Biochemist: The target is the formate hydrogenlyase regulator HycA from Rouxiella aceris: MSTLNDLVAQSEYIADKKCRLENQWHSYHSTLIRAVTLSNKKINHQFTCSIDNDIRFKLFNHFTVCIHLDNGFYNQNIAYRINLNDASEDEQFLTFAHATLDENNKIDEQIDINNQQEIFQHYLNKIQPIYQCIFDALQSKQPITPALKKLLNSI

The starting antibody Fv is: VH: QVQLVQSGAEVKKPGASVKVSCKASGYTFTDYDTHWVRQAPGQGLEWMGETSTFLDDTTYNEKFKGKATMTRDTSTSTAYMELSSLRSEDTAVYYCTIISQSEYRLEYWGQGTLVTVSS VL: DIVMTQTPLSLSVTPGQPASISCRSSQSLLLSYDVNELEWYLQKPGQSPKLLIYKASNRESGVPDRFSGSGSGTGFTLKISRVEAEDVGVYYCFQLFKHPFTFGGGTKLEIK

Computed backbone of the complex, before any changes:
């Protein structure tokens, strides 16, 4: 018969898995913030806060990028979102990328969660389409926000 | 085991230049960023700049921009720092130190290189 | 630039007694959660600096457990629970949060 002993063993396993996921998110969180902070003047990204488990960067002193581990008891999906609204409006985040946090200290099964160079390059690959879209809109003298919305709806 | 071995002490006249080397062993050279730190006689430590292996780029402390040039040679696992237009104020011990991308702390230091600038 | 202010400038301690060194930064060094980009070094006479503490509170491998670091944000403390003769030298705090990286002015530890 399953008894208290079985539940204690199960509880320890569940708690350990949850704690390890949280620790991996904290490692990713600090590694990414450090990488972006040290490169902020090169790519015009400024770390603004980490309250409520989110990573927030200000892009070109205007767009807010928000990165978080999706809600849930044991959700391993990292969402990369951007707010295109002006400061006077309510925030409306649109998702532009995802990544998977795994139990082997990897992002997307390949990227070492503690390696600053790999994490930064991974993030640059995620954000690069945003930069390309803004660049192209300016080159063709088109409105930026509609171009970004069109990009994000096609992803 | 990680080792950083720097070139020997130098005595230079004002206006000359000097190139300090820092040879690395015991790790994959391209996995580390090299930092340079100076210590004038009887004074504290000053961070001079770093060479990033990732971006193949150098970030200087503004105080040393134009004075220091930091380079590296991956084929010999050697970092270099050249000081130009030497003045007596440049007399100091110069240290190399490294950060790995995964540990992100200045764990390993060279033995230091004394550069003396005197007329 | 982030200014790092150490106190005291010098400290004279009887062997076996505790010591405490303070470091304040002009800006927060808190990167995320409990991660502060603050390191402590000991430079013994005639030697290169040696890392003691990283991320404000983590002891580097091979560093005696009588050394401990604490603090967050702008205020940090290095403690030595029982000072020994080999602890003589100059202690530096160092921030690696934002370029240019900066050291504190140093604290000279001597044995009475």
């Amino acid at each position: 018969m399953s008894t208290l002993n079985d539940l204690v063993a199960q509880s320890e396993y569940i708690a350990d898995k949850k704690c390890r996921l949280e620790n991996q998110w904290h490692s990713y969180h600090s590694t990414l913030i450090r990488a972006v902070t040290l490169s902020n003047k090169k790519i015009n990204h400024q770390f603004t806060c980490s309250i409520d488990n989110d990573i927030r960067f200000k892009l070109f002193n205007h767009f807010t990028v928000c990165i978080h581990l999706d809600n849930g008891f044991y959700n391993q999906n990292i969402a990369y979102r951007i707010n295109l609204n002006d400061a006077s409006e309510d925030e409306q985040f649109l998702t532009f990328a995802h990544a998977t946090l795994d139990e082997n200290n990897k992002i997307d099964e390949q990227i070492d969660i503690n390696n600053q160079q790999e994490i930064f390059q991974h993030y640059l690959n995620k954000i690069q389409p945003i930069y390309q879209c803004i660049f192209d809109a300016l080159q063709s003298k088109q409105p930026i926000t509609p171009a970004l919305k069109k990009l994000l709806n096609s992803i | 085991q990680v080792q950083l071995v720097q070139s020997g002490a130098e005595v230079k006249k004002p206006g000359a230049s000097v190139k300090v080397s820092c040879k690395a062993s015991g790790y994959t050279f391209t996995d580390y960023d090299t930092h340079w730190v100076r210590q004038a006689p009887g004074q504290g430590l000053e961070w001079m700049g770093e060479t990033s292996t990732f971006l193949d780029d150098t970030t200087y402390n503004e105080k040393f921009k134009g004075k220091a040039t930091m380079t590296r040679d991956t084929s010999t696992s050697t970092a270099y720092m050249e000081l130009s237009s030497l003045r007596s104020e440049d007399t100091a011990v110069y240290y190399c130190t490294i950060i790995s991308q995964s540990e992100y702390r200045l764990e390993y230091w060279g033995q230091g290189t004394l550069v003396t600038v005197s007329s | 630039d982030i200014v790092m202010t150490q106190t005291p400038l010098s400290l004279s301690v009887t062997p076996g007694q505790p010591a405490s060194i303070s470091c304040r930064s002009s800006q927060s060094l808190l990167l995320s959660y409990d991660v502060n980009e603050l390191e402590w070094y000991l430079q013994k006479p005639g030697q290169s600096p040696k890392l003691l503490i990283y991320k404000a509170s983590n002891r580097e491998s091979g560093v005696p457990d009588r050394f401990s670091g604490s603090g967050s944000g702008t205020g940090f403390t290095l403690k030595i629970s029982r000072v020994e003769a080999e602890d003589v030298g100059v202690y530096y705090c160092f921030q690696l949060f934002k370029h240019p990286f900066t050291f504190g002015g140093g604290t000279k530890l001597e044995i009475k």

Structural biologist: Every structure and outcome here is computed, and none rests on a measurement.

Biochemist: Numbering each chain sequentially, does heavy Gln101 to Thr with light Glu37 to Phe cost us any binding?

Structural biologist: Yes, predicted binding falls sharply. Heavy Gln101 lies against target Asn115, Gln116 and Gln117, hydrogen bonding to the last one's backbone, while light Glu37 forms a salt bridge with target Arg34. Threonine has less reach and phenylalanine no charge, so either could be responsible, but the variant cannot be placed reliably.

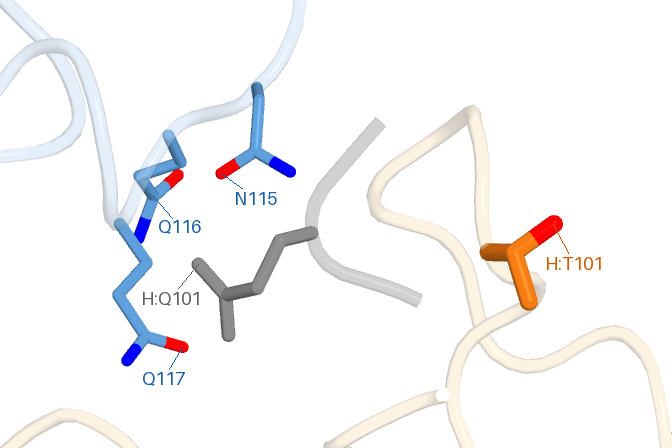
Heavy Gln101 to Thr is overlaid on the earlier pose, with the old side chain gray, the new one orange, and target Asn115, Gln116 and Gln117 blue. Throughout, dashed lines are the polar contacts of just the one model drawn; some don't hold up in repeat predictions, and the text doesn't count them.

Biochemist: Would heavy Phe54 to Ser with heavy Thr59 to Ser make the binder better?

Structural biologist: Probably not; predicted binding is about the same, so the starting design remains the current lead. In CDR-H2, heavy Phe54 rests on target Gln117 and Phe120, and serine keeps only the Gln117 contact. Heavy position 59 just grazes target Lys42 either way. The ring seems dispensable in this combination.

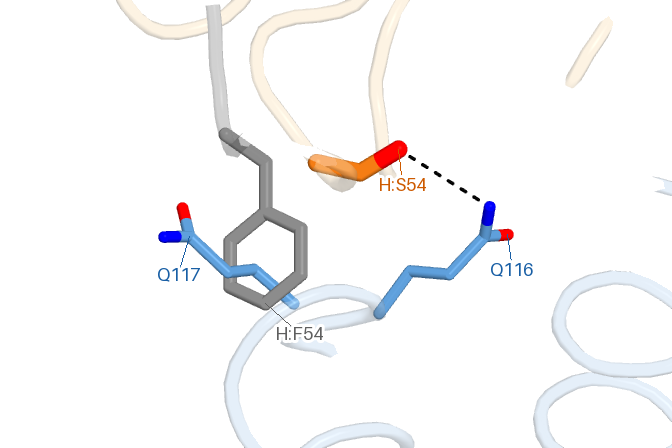
Heavy Phe54 to Ser is shown by target Gln116 and Gln117, with the old binder overlaid on the new pose.

Biochemist: Is heavy Phe54 to Leu with light Glu37 to Leu a gain, a loss or neutral?

Structural biologist: A large predicted loss, with no trustworthy pose. The variant gives up the ring against target Gln117 and Phe120 and the charge that pairs with target Arg34. Since serine is tolerated at heavy position 54, I suspect the missing salt bridge.

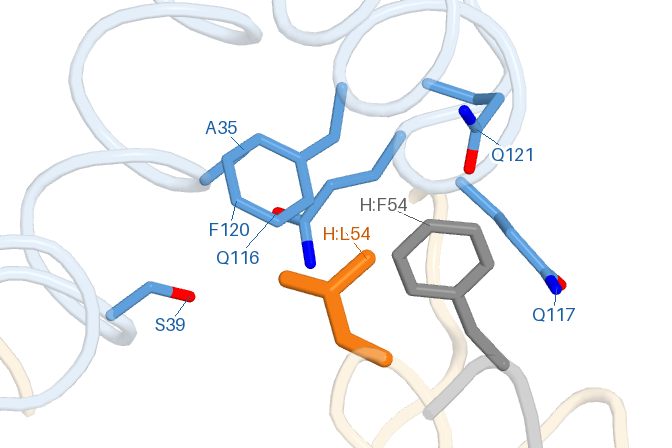
Heavy Phe54 to Leu is shown among target residues including Gln116, Gln117 and Phe120.

Biochemist: Would light Phe97 to Lys with light His99 to Phe disrupt binding?

Structural biologist: No, predicted binding improves, and this becomes the current lead. In CDR-L3, light Phe97 sits against target Thr37, whereas lysine only brushes Thr37 and Leu38, and neighbouring light Lys98 takes up the Thr37 contact. Light Phe99 meets target Leu38 as histidine does, and its more hydrophobic ring may suit leucine better. Neither substitution can be credited alone.

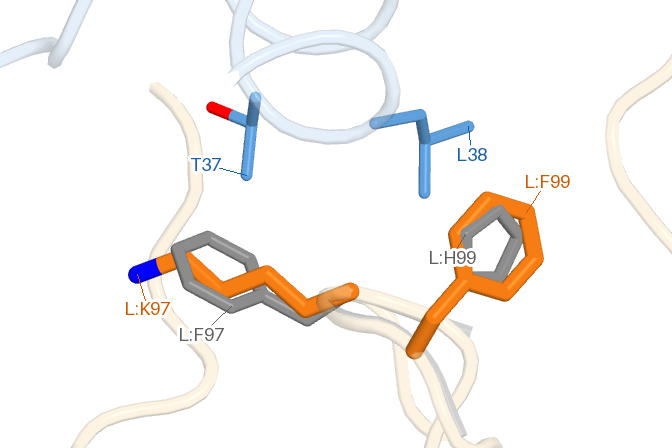
Light Phe97 to Lys and light His99 to Phe are shown with target Thr37 and Leu38.

Biochemist: With those two carried forward, does light Tyr33 to Lys cost us anything?

Structural biologist: Yes, binding is predicted to weaken. Light Tyr33, in CDR-L1, hydrogen bonds to target Trp25 and Asn53 and nestles against target His26, His29 and Asn53. Lysine retains only the His26 contact. Light Leu31 and Ser32 also stop packing against target Ser30, though Ser32 gains a hydrogen bond to it. A flexible chain seems a poor replacement for a ring with a polar tip.

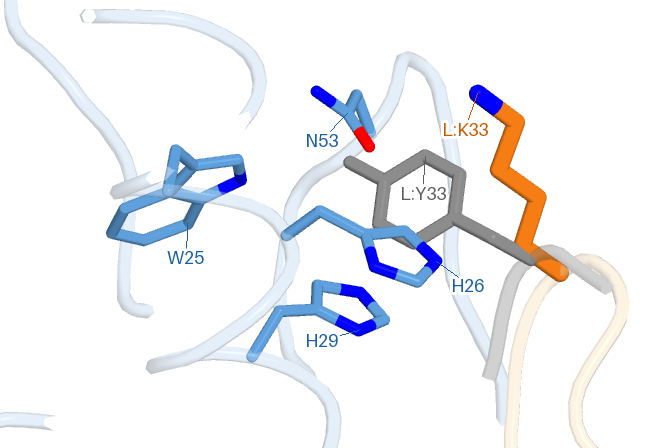
Light Tyr33 to Lys is shown with target Trp25, His26, His29 and Asn53.

Biochemist: Would light Glu37 to Arg improve the binder?

Structural biologist: Probably not; it looks far worse, and no dependable pose emerges. The acid that pairs with target Arg34 becomes a longer, positive side chain, likely turning attraction into repulsion. As a lone substitution, it shows that this CDR-L1 position matters in itself.

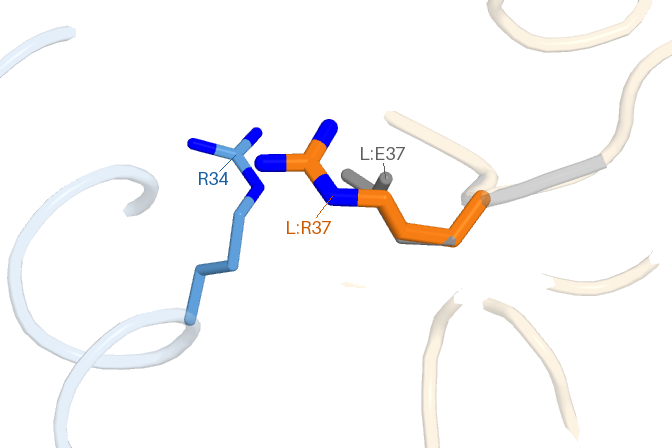
Light Glu37 to Arg is overlaid on the earlier pose beside target Arg34.

Biochemist: How would you label light Tyr33 to Trp with light Phe99 to Lys: gain, loss or neutral?

Structural biologist: A predicted loss. Tryptophan still lies against target His26 and His29 and hydrogen bonds to His29, but tyrosine's bonds to target Trp25 and Asn53 disappear. Light Ser32 trades packing for a hydrogen bond at target Ser30. Meanwhile, light Lys99 hardly reaches target Leu38, and light Lys98 leaves target Thr37. Either loop could account for the decline.

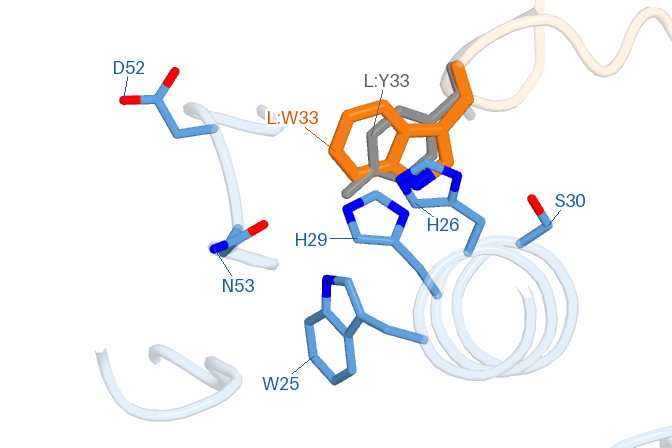
Light Tyr33 to Trp is shown among target residues including Trp25, His26, His29 and Asn53.

Biochemist: Would light Leu31 to Trp with light Tyr33 to Asp disrupt binding?

Structural biologist: Yes, severely, according to the prediction. Light Leu31 fits against Ser30, Ile33 and Arg34 on a target helix, where tryptophan may be too bulky. Aspartate lacks tyrosine's reach and its ring for the target histidines. Without a reliable pose, both explanations are conjecture.

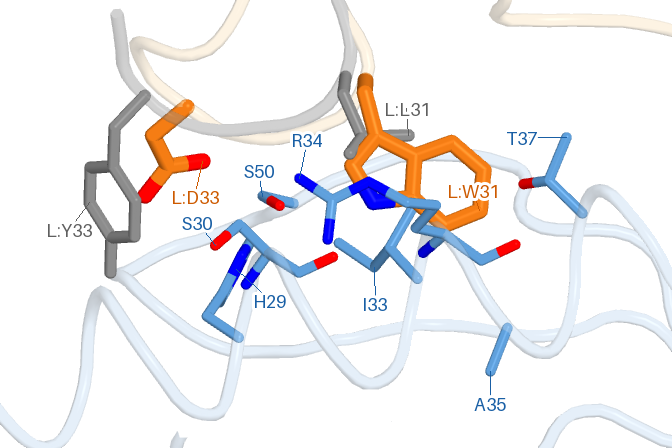
Light Leu31 to Trp and light Tyr33 to Asp are overlaid on the earlier pose near target His29, Ser30, Ile33 and Arg34.

Biochemist: Is there a cost to light Tyr33 to Pro with light Phe99 to Leu?

Structural biologist: Yes, a large one in predicted binding. Proline contacts target Ser50 in place of tyrosine's partners, and light Leu99 has no stable hold on target Leu38 or anything else. Light Ser32 loses its hydrogen bond to target His29, light Leu31 leaves target Ser30, and even heavy Tyr104 leaves target Gln116. Proline may reshape the loop and shift the binder, though its effect is not isolated.

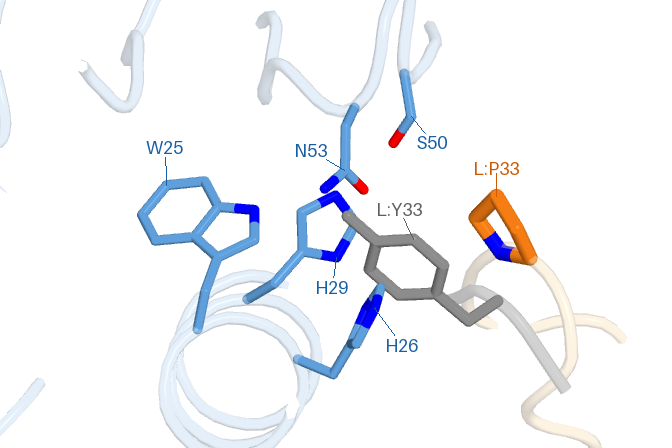
Light Tyr33 to Pro is shown with target Trp25, His26, His29, Ser50 and Asn53.

Biochemist: Would light Glu37 to Tyr make the binder better?

Structural biologist: Probably not; the prediction is much worse, and the pose is uncertain. Tyrosine can hydrogen bond, but it is bulky and cannot replace the salt bridge to target Arg34. Every replacement for this glutamate removes the negative charge and accompanies a steep decline, which suggests the charge is what counts.

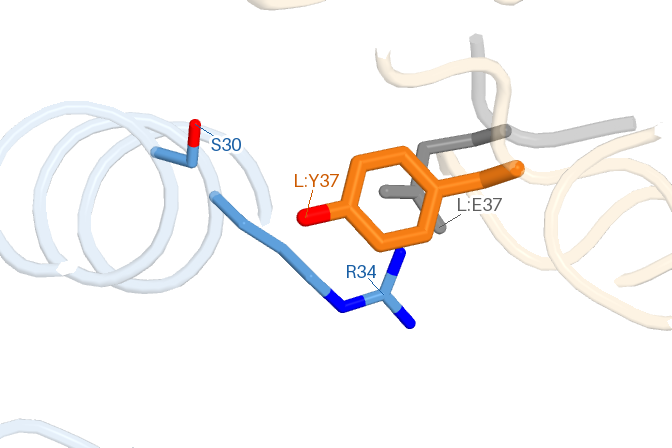
Light Glu37 to Tyr is shown with target Ser30 and Arg34.

Biochemist: Gain, loss or neutral for heavy Phe54 to Gln with light Val35 to Ala?

Structural biologist: A loss in modelled binding. Glutamine gives up target Phe120 and only skims target Gln117. Light Val35 lightly touches target Ser30 and Arg34, and alanine reaches only Ser30. Since serine at heavy position 54 loses Phe120 without evident harm, the cause may be the looser Gln117 contact or the smaller light side chain. The contacts do not settle it.

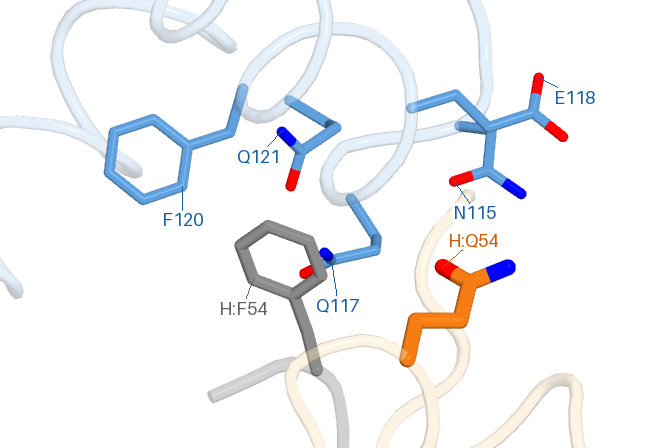
Heavy Phe54 to Gln is shown among target residues including Gln117, Phe120 and Gln121.

Biochemist: Would light Leu31 to Phe with light Tyr33 to Phe disturb binding?

Structural biologist: Yes, predicted binding drops steeply, leaving no credible pose. Light Phe33 lacks the hydroxyl for hydrogen bonding to target Trp25 and Asn53, and light Phe31 may crowd the helix around target Ile33 and Arg34. Both substitutions look conservative, and I cannot separate their effects.

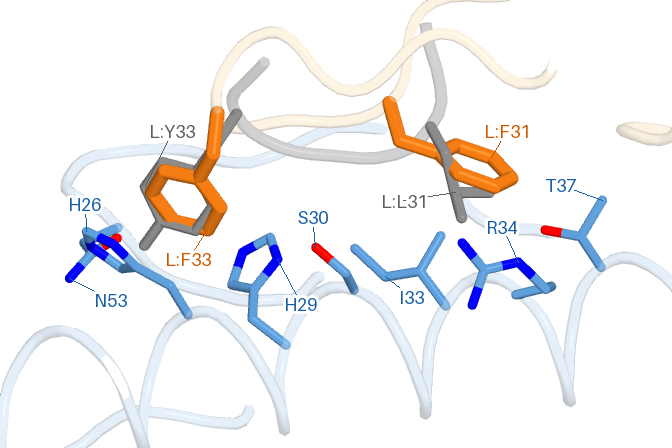
Light Leu31 to Phe and light Tyr33 to Phe are shown near target His26, His29, Ile33, Arg34 and Asn53.

Biochemist: Does heavy Leu55 to Val with heavy Tyr104 to Lys cost us any binding?

Structural biologist: Yes, a large loss is predicted. Heavy Tyr104, in CDR-H3, lies against target Arg34, Leu38 and Gln116, while lysine finds no steady partner, perhaps because Arg34 repels it. The faint contacts of heavy position 55 move from target Ser39, Lys42 and Phe120 to Gln117 and Gln121, and heavy Phe54 leaves Phe120. New hydrogen bonds join heavy Ser52 to target Gln117 and the light Leu96 backbone to Arg34, and light Lys55 no longer sits near that like charge, but these apparently cannot compensate.

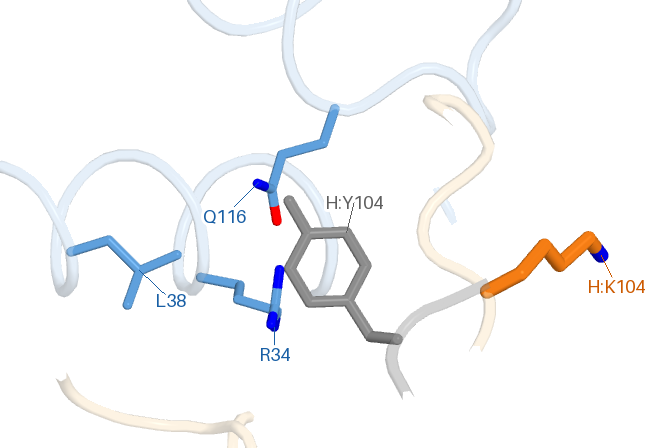
Heavy Tyr104 to Lys is shown with target Arg34, Leu38 and Gln116.

Biochemist: Would heavy Tyr104 to Leu make the binder better?

Structural biologist: Probably, yes; predicted binding improves, making this the current lead. Leucine keeps only the contact with target Gln116, and light Leu31 leaves target Ser30. However, heavy Gln101 gains a hydrogen bond to Gln116, the light Leu96 backbone gains one to target Arg34, and light Lys55 is no longer close to that arginine. The lysine variant shares those last two changes, so the benefit may come from making room around Arg34 while keeping an uncharged side chain against Gln116.

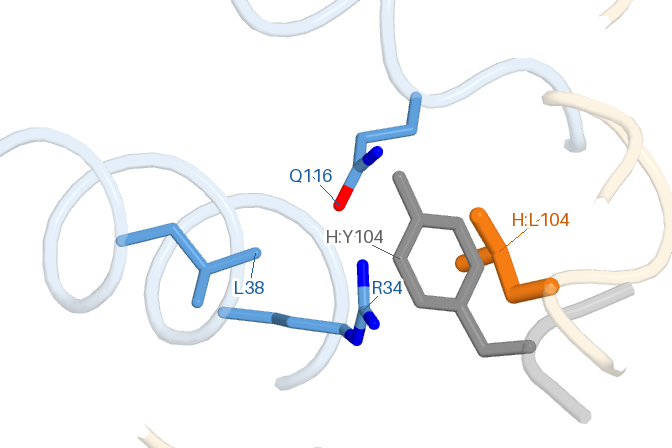
Heavy Tyr104 to Leu is shown with target Arg34, Leu38 and Gln116.

Biochemist: On that background, is heavy Ile99 to Leu with heavy Ser102 to Arg a gain, a loss or neutral?

Structural biologist: A predicted gain, and both are kept. Heavy Ser102 only brushes target Asn114 and Asn115, whereas arginine reaches target Asp112 and forms a salt bridge. Heavy position 99 has marginal contact with target Arg34 either way. The new charge pair is the likelier explanation, although neither substitution is tested alone.

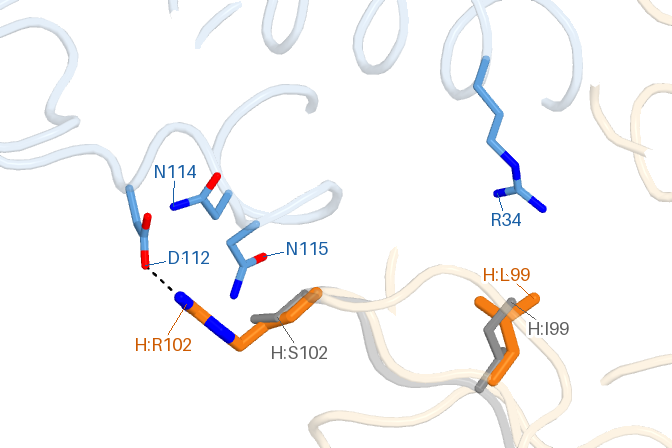
Heavy Ser102 to Arg and heavy Ile99 to Leu are shown with target Arg34, Asp112, Asn114 and Asn115.

Biochemist: Which design is best overall?

Structural biologist: That last variant: VH: QVQLVQSGAEVKKPGASVKVSCKASGYTFTDYDTHWVRQAPGQGLEWMGETSTFLDDTTYNEKFKGKATMTRDTSTSTAYMELSSLRSEDTAVYYCTILSQRELRLEYWGQGTLVTVSS VL: DIVMTQTPLSLSVTPGQPASISCRSSQSLLLSYDVNELEWYLQKPGQSPKLLIYKASNRESGVPDRFSGSGSGTGFTLKISRVEAEDVGVYYCFQLKKFPFTFGGGTKLEIK

It carries light Phe97 to Lys and His99 to Phe, plus heavy Ile99 to Leu, Ser102 to Arg and Tyr104 to Leu. It is predicted to bind far better than the starting design, with a confidently modelled interface.

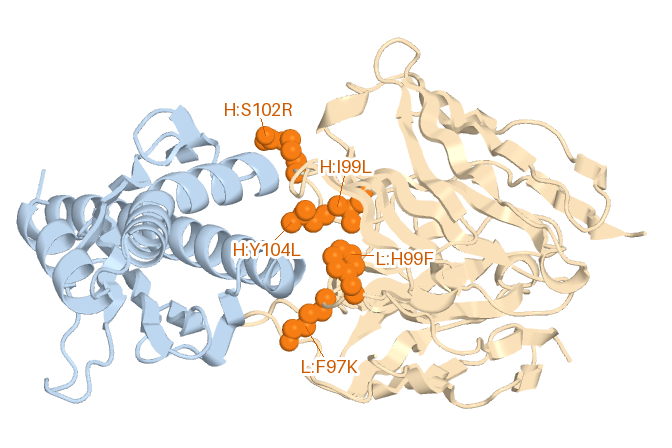
The whole final complex is shown with the target pale blue, the binder pale orange, and side chains that differ from the start as orange spheres.

Biochemist: What does this target want from a binder?

Structural biologist: The predictions favor matched charges: most clearly light Glu37 against target Arg34, and probably heavy Arg102 against target Asp112. Heavy Asp57 also pairs with target Lys42, though it is never varied.

Along the target helix, they favor light Tyr33, with both ring and hydroxyl, a modest aliphatic side chain like light Leu31, and aromatic light Phe99 and Phe101 around target Leu38. Near target Gln116 and Gln117, they favor hydrogen bonding from heavy Gln101 and a compact hydrophobic residue like heavy Leu104. Heavy Phe54 packs broadly in the final model, yet serine appears tolerated there in the starting design.

They argue against removing the acid at light position 37 or replacing light Tyr33. Less certainly, because the evidence comes from paired substitutions, they also discourage large rings at light position 31 and lysine at light position 99 or heavy position 104.